The surface this nanobody covers is a patch of strand and adjoining loops on a DUF3343 domain-containing protein from Actinoalloteichus, where valines and isoleucines lie alongside several acidic side chains. Nothing here has been measured: both the structures and the effects of the substitutions come from structure prediction.

Target sequence: MADLVTVIVRFLPGVVGETWRTSHLVPVDIEVGIPETVSTYCGVRIARGTAEVLEAYAGMPCELCLLKQPRSGAGA

Starting nanobody: QVQLVESGGGLVQAGGSLRLSCAASGFIFGIIATHWYRQAPGKEREWVAAINLRNGNTHYADSVKGRFTISRDNAKNTVYLQMNSLKPEDTAVYYCNVFREISGRGVSTYWGQGTQVTVSA

Co-folded model of the target and the binder:
């Protein structure tokens, strides 16, 4: 059975333009780990080595990720 | 932050055993899973085993299933990898990777610096 959590990521500097370096949200199955490529809730594909994992939002959060994130898994 | 220290690596003959430790310190609240990875020289990092600390479920790569056992000691904030029947192909630097919840805002991950395991023929 999957155990999905949300990981906060942001593209490293120089991978995308600064207006696109928002904090994205990625569903990750903690029993599987982080695959070679991941998809954010807003549909952005992120390859290993092109983004950093954040402990808190840095810069603007991606509004579409926030909108599309399921609410039930965060203990709200 | 969370600091992770792997230990227990070393040189061992084929057929031998080692127990690796991944000890967590610092801000350790909310740790929910630990994975072990390994990387041999010139190869890609390879997933080895995982434990879901919320429910106790364990998972293993086919190459180690039946030989390696992942376990935990919550009192010591430590996850272990018991490695039995070691083979030369198990030679690698072993890394632990920890998932930690951040007060309902998501999950972050942390990596240790690794411990060397060398299995001689």
């Amino acid at each position: 059975m999957a155990d999905l959590v949300t990981v906060i990521v942001r593209f490293l500097p120089g991978v995308v333009g600064e207006t696109w370096r928002t904090s994205h949200l990625v569903p990750v199955d903690i029993e599987v780990g982080i695959p070679e490529t991941v998809s954010t809730y807003c549909g952005v594909r992120i390859a290993r080595g092109t983004a950093e994992v954040l402990e808190a939002y840095a810069g603007m959060p991606c509004e579409l990720c926030l909108l599309k994130q399921p609410r039930s898994g965060a203990g709200a | 932050q969370v600091q992770l220290v792997e230990s227990g690596g070393g040189l061992v003959q084929a057929g031998g055993s080692l127990r690796l430790s991944c000890a967590a310190s610092g801000f350790i609240f909310g740790i929910i899973a630990t994975h072990w990875y390994r990387q041999a020289p010139g190869k890609e990092r390879e997933w080895v085993a995982a434990i879901n600390l919320r429910n106790g479920n364990t998972h293993y790569a086919d190459s180690v299933k039946g030989r390696f056992t992942i376990s935990r000691d919550n009192a010591k904030n430590t996850v272990y990898l018991q490695m039995n029947s070691l083979k030369p192909e198990d030679t690698a630097v072993y890394y632990c990777n920890v998932f930690r919840e951040i007060s309902g805002r998501g999950v972050s991950t942390y990596w240790g610096q690794g411990t060397q395991v060398t299995v001689s023929a």

Numbering runs sequentially along each chain, with no antibody scheme. At the start, the binder's CDR1 rests against target I30 and V32, while CDR2 makes polar contacts with target D3 and E31. CDR3 spans the target's V5, T6, V28, I30, I34 and E55. Every substitution is in the binder, and each round is compared with the working design, meaning the best one so far.

Round 1 is N55→T in CDR2, where the asparagine hydrogen-bonds to target E31. Predicted binding is about the same, so the working design keeps N55. Threonine makes the same bond, which suggests that a hydroxyl serves this carboxylate as well as an amide does.

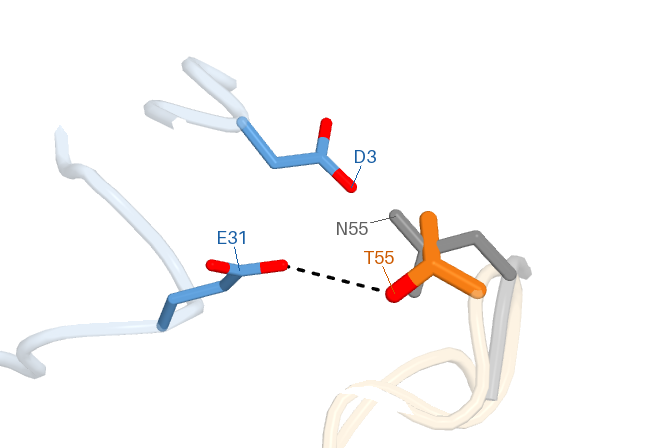
N55→T near target D3 and E31, with the old side chain in gray, the new one in orange and target residues in blue. Each close-up shows one of several predicted models, with close polar atoms joined by dashes; some don't hold up in repeat predictions, and the text doesn't count them.

Round 2 makes F99→Y in CDR3. The phenylalanine lies against target V28, I30 and I34. The calculation favors the change, and Y99 enters the working design. Tyrosine stays against I30 and I34, gives up V28 and hydrogen-bonds to the backbone of I34. The likely advantage is a ring that still covers nonpolar surface while offering a polar tip to the main chain.

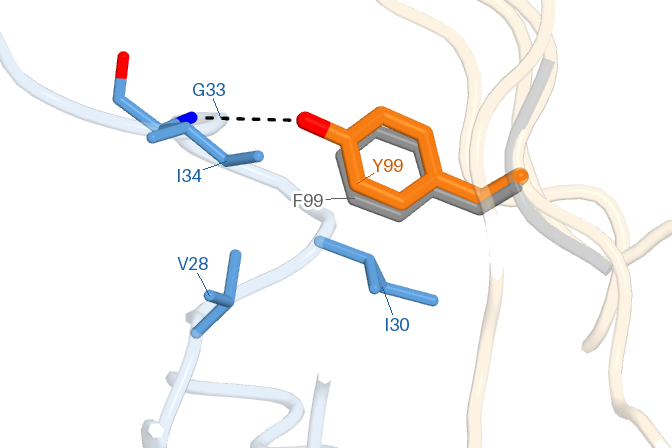
F99→Y with target V28, I30, G33 and I34.

Round 3 tries A33→W in CDR1, replacing a methyl group that touches target I30. This variant is predicted to bind far worse and is dropped. The model cannot place it on the target with confidence, so there are no new contacts to interpret. Probably an indole is too large for a spot where even alanine reaches the target.

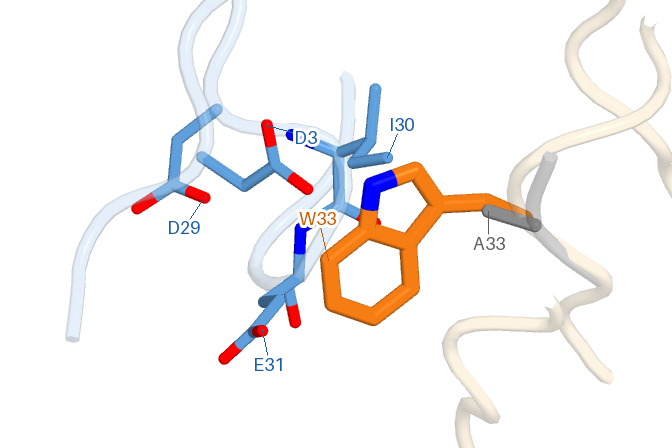
A33→W overlaid on the earlier design's pose, with target D3, D29, I30 and E31.

In round 4, G106→Y changes a CDR3 glycine that only grazes target T6. The tyrosine is predicted to bind better and is carried forward. Its ring lies across target T6, I8 and L25, and it hydrogen-bonds to target Y57. Covering that surface may help, as may removing a flexible glycine from the loop.

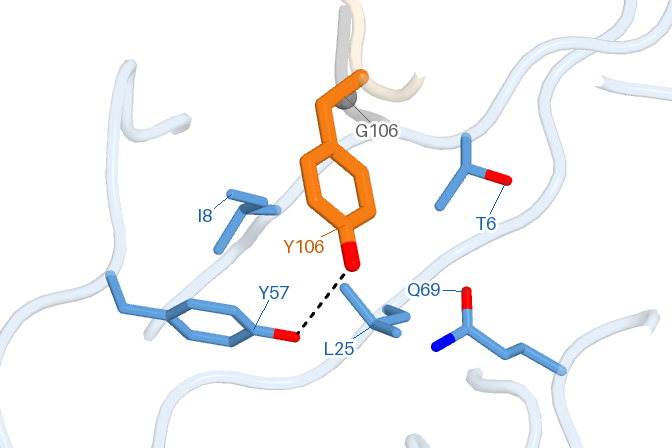
G106→Y with target T6, I8, L25, Y57 and Q69.

Round 5 moves next door with V107→L. The valine touches target V5, and its main chain hydrogen-bonds to that of target T6. Leucine is disfavored by the calculation, so valine stays. The backbone bond survives, and the longer side chain reaches target V7, V28 and I30 as well as V5. Meanwhile binder Y106 loses target L25 and Y57, and other CDR3 residues pick up contacts. The loop may be settling less comfortably, but the contacts alone do not explain the result.

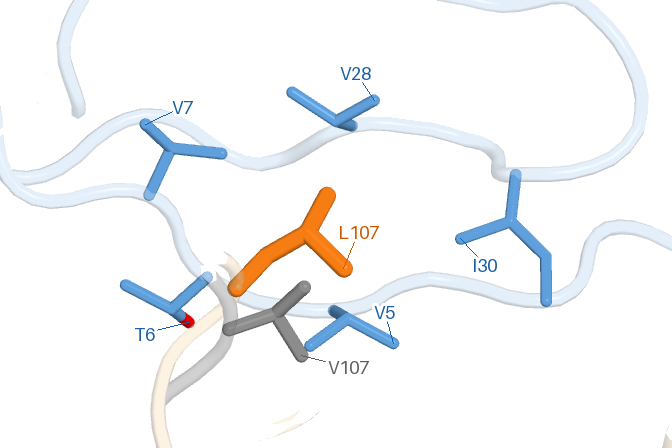
V107→L with target V5, T6, V7, V28 and I30.

Round 6, Y106→N, replaces the ring that covers target T6, I8 and L25 and bonds to Y57. The calculation sees little difference, and Y106 is retained. Asparagine only brushes target T6, I8 and Q69. In the framework, binder Y37 gains a hydrogen bond to the target's I34 backbone, and binder W47 meets target V32 and G33. Those gains may compensate, or the benefit in round 4 may owe more to replacing glycine than to the ring itself.

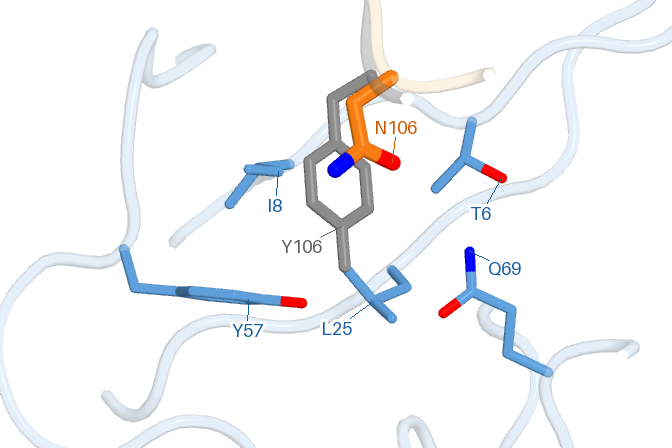
Y106→N with target T6, I8, L25, Y57 and Q69.

Round 7 puts Y110→P at the end of CDR3, where tyrosine both leans on target E55 and hydrogen-bonds to it. The calculation strongly disfavors this, and it is discarded. No reliable bound arrangement emerges. Proline removes the ring and hydroxyl, but it also removes a backbone NH and constrains the chain, so lost contacts and a distorted loop are both plausible causes.

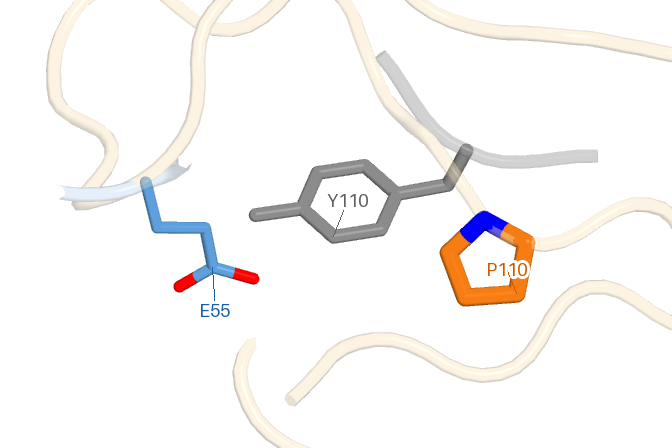
Y110→P overlaid on the earlier design's pose, with target E55.

Round 8 is T109→I, at a CDR3 position in light contact with target I34 and V53. Predicted binding improves, and I109 joins Y99 and Y106 in the working design. Isoleucine still touches those residues only lightly, now along with target V7. Binder Y37 bonds to the target's I34 backbone, and binder W47 meets target G33. Exchanging a hydroxyl for hydrocarbon plausibly suits these nonpolar neighbors while preserving the beta branch. The framework contacts are a less convincing explanation, since they also appear in round 6 without a net gain.

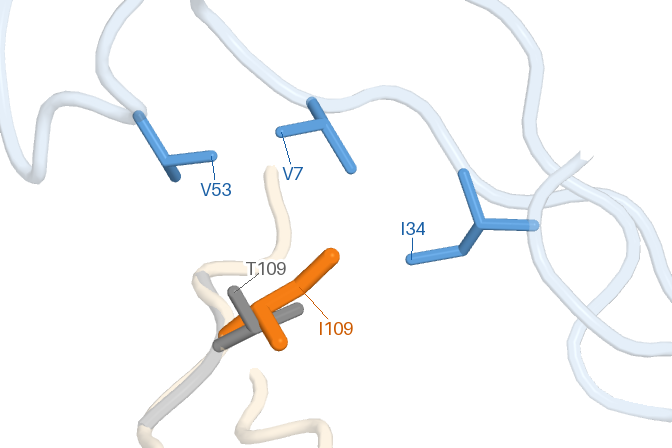
T109→I with target V7, I34 and V53.

Round 9 repeats N55→T on this background, with the asparagine still bonded to target E31. Again the prediction hardly moves, and N55 stays. This time threonine makes only a glancing contact with E31. The bond looks dispensable, perhaps because binder N52, N57 and H59 also engage that glutamate.

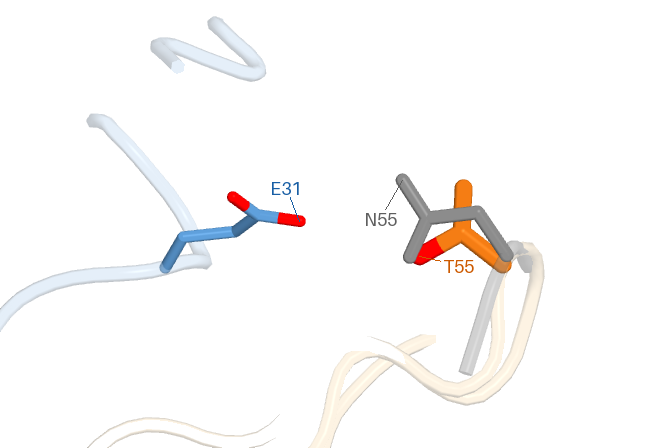
N55→T with target E31.

Round 10 tests Y99→I. In the current model the tyrosine rests on target V28 and I30, and its earlier bond to the I34 backbone is no longer seen. Isoleucine is predicted to bind worse and is not kept. It holds I30 but misses V28. Other CDR3 contacts shift too, with binder Y106 trading target Y57 for Q69 and binder Y110 no longer lying against target E55. Being hydrophobic seems insufficient here without the reach or flat shape of a ring.

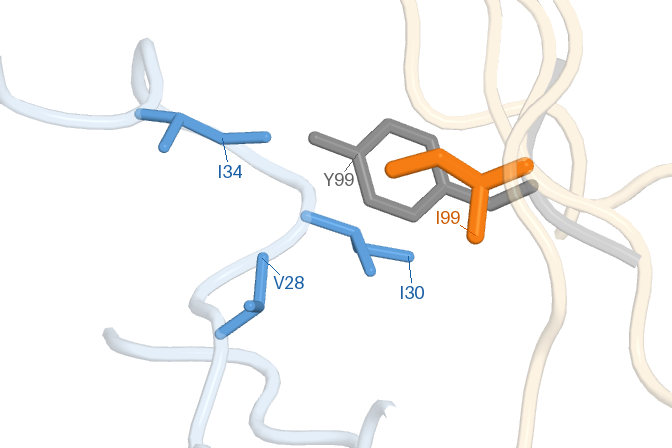
Y99→I with target V28, I30 and I34.

Round 11, I28→T, alters a CDR1 residue that has no persistent contact with the target. The calculation is indifferent, and the working design is unchanged. Threonine makes no lasting contact either, as expected for a position outside the interface.

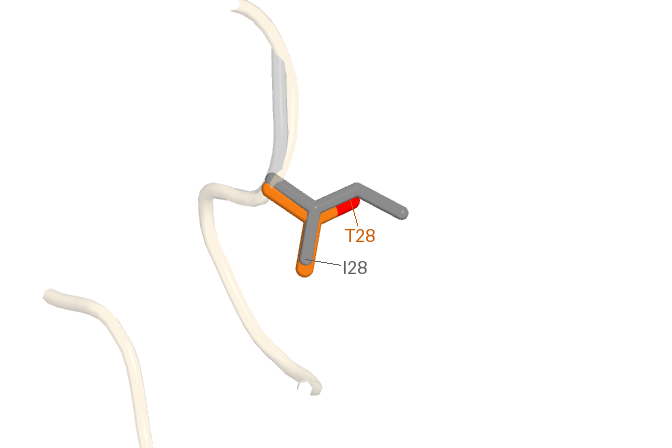
I28→T, with no target residue near enough to be drawn.

Round 12 makes V107→F, at the valine that touches target V5 and pairs with the backbone of T6. The variant is predicted to bind about equally well and is not adopted. Phenylalanine preserves both interactions. Binder Y106 switches from target Y57 to Q69, and binder R105 bonds to the backbone of target P70. Since a ring is tolerated, bulk alone is unlikely to explain the leucine result.

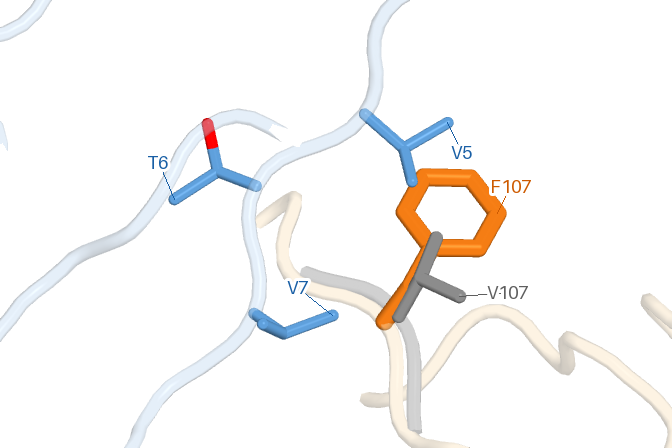
V107→F with target V5, T6 and V7.

In round 13, Y99→G removes the side chain that covers target V28 and I30. Predicted binding is far worse, so tyrosine remains. Glycine keeps no consistent contact with the target. It probably leaves the nonpolar patch uncovered and may also loosen the base of CDR3.

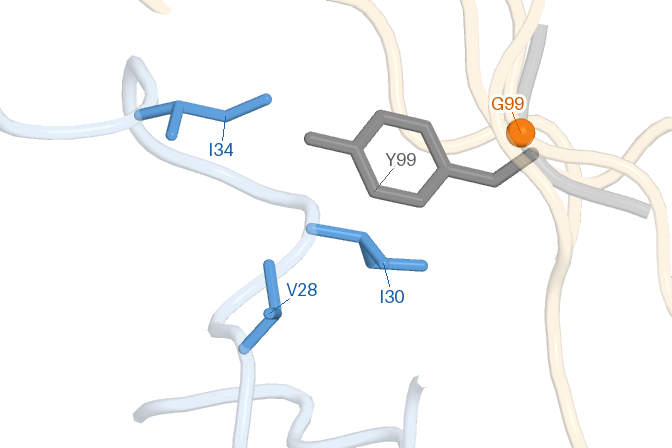
Y99→G with target V28, I30 and I34.

Round 14 tries Y99→V against the same target pair, V28 and I30. The calculation disfavors valine, and it is set aside. Like isoleucine, it reaches only I30. Binder N57 also loses its bond to target E31, and binder Y106 again exchanges target Y57 for Q69. The series suggests that a branched aliphatic group does part of the ring's job, while glycine does none of it.

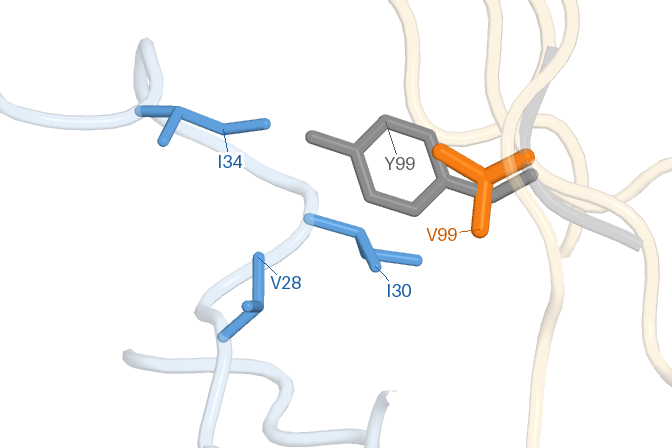
Y99→V with target V28, I30 and I34.

Round 15 is V107→S, again at the residue beside target V5 and T6. It is neither favored nor disfavored, and V107 stays. Serine keeps the V5 contact and the backbone bond to T6, although binder Y106 loses its bond to target Y57. With valine, phenylalanine and serine comparable, this position probably contributes mainly through its main chain. Leucine, the only one of these to reach target V7, V28 and I30, remains the exception.

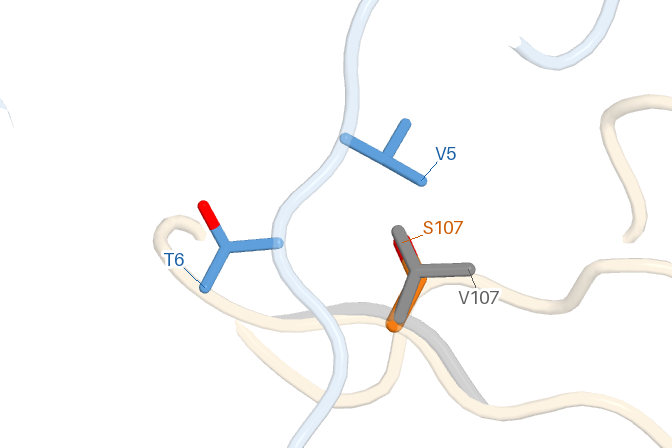
V107→S with target V5 and T6.

Round 16 makes N57→S in CDR2, where asparagine hydrogen-bonds to target E31. Predicted binding is essentially unchanged, and the substitution is not carried forward. Serine maintains the bond, while binder H59 loses its own bond to E31. The polar cluster around this glutamate appears able to absorb small changes.

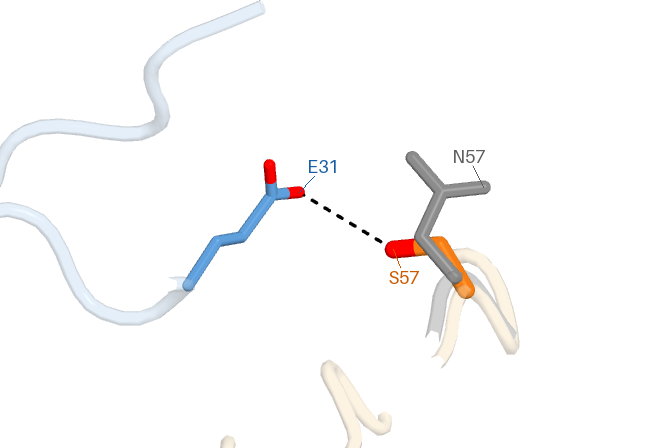
N57→S with target E31.

The best design overall is the one reached in round 8, F99→Y/G106→Y/T109→I, with all its substitutions in CDR3. It is predicted to bind far better than the starting nanobody, though confidence in the modelled interface is only moderate.

Final nanobody: QVQLVESGGGLVQAGGSLRLSCAASGFIFGIIATHWYRQAPGKEREWVAAINLRNGNTHYADSVKGRFTISRDNAKNTVYLQMNSLKPEDTAVYYCNVYREISGRYVSIYWGQGTQVTVSA

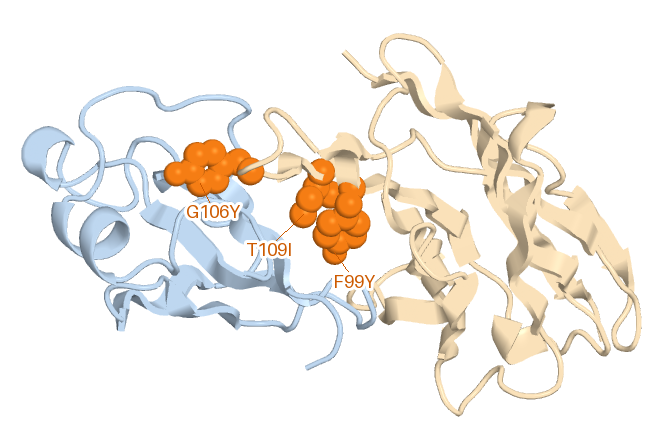
The whole final complex, with the target in pale blue, the binder in pale orange and the side chains that differ from the start as orange spheres.

For this target, the predictions favor an aromatic residue at binder position 99 over target V28 and I30, with tyrosine the best of those tried. They prefer isoleucine to threonine at 109, near target V7, I34 and V53. At 106, tyrosine improves on glycine, although asparagine does about as well as tyrosine. Position 107 pairs its backbone with target T6 and accepts quite different side chains. They also support keeping a small residue at 33 against target I30 and tyrosine at 110 against target E55, though each rests on a single drastic substitution.

Around target D3 and E31, the modelled binder presents hydrogen-bond donors and the positive charge of R54, with small polar alternatives tolerated at 55 and 57. The changes to avoid, on these predictions, are tryptophan at 33, proline at 110, leucine at 107, and replacing the ring at 99 with isoleucine, valine or especially glycine.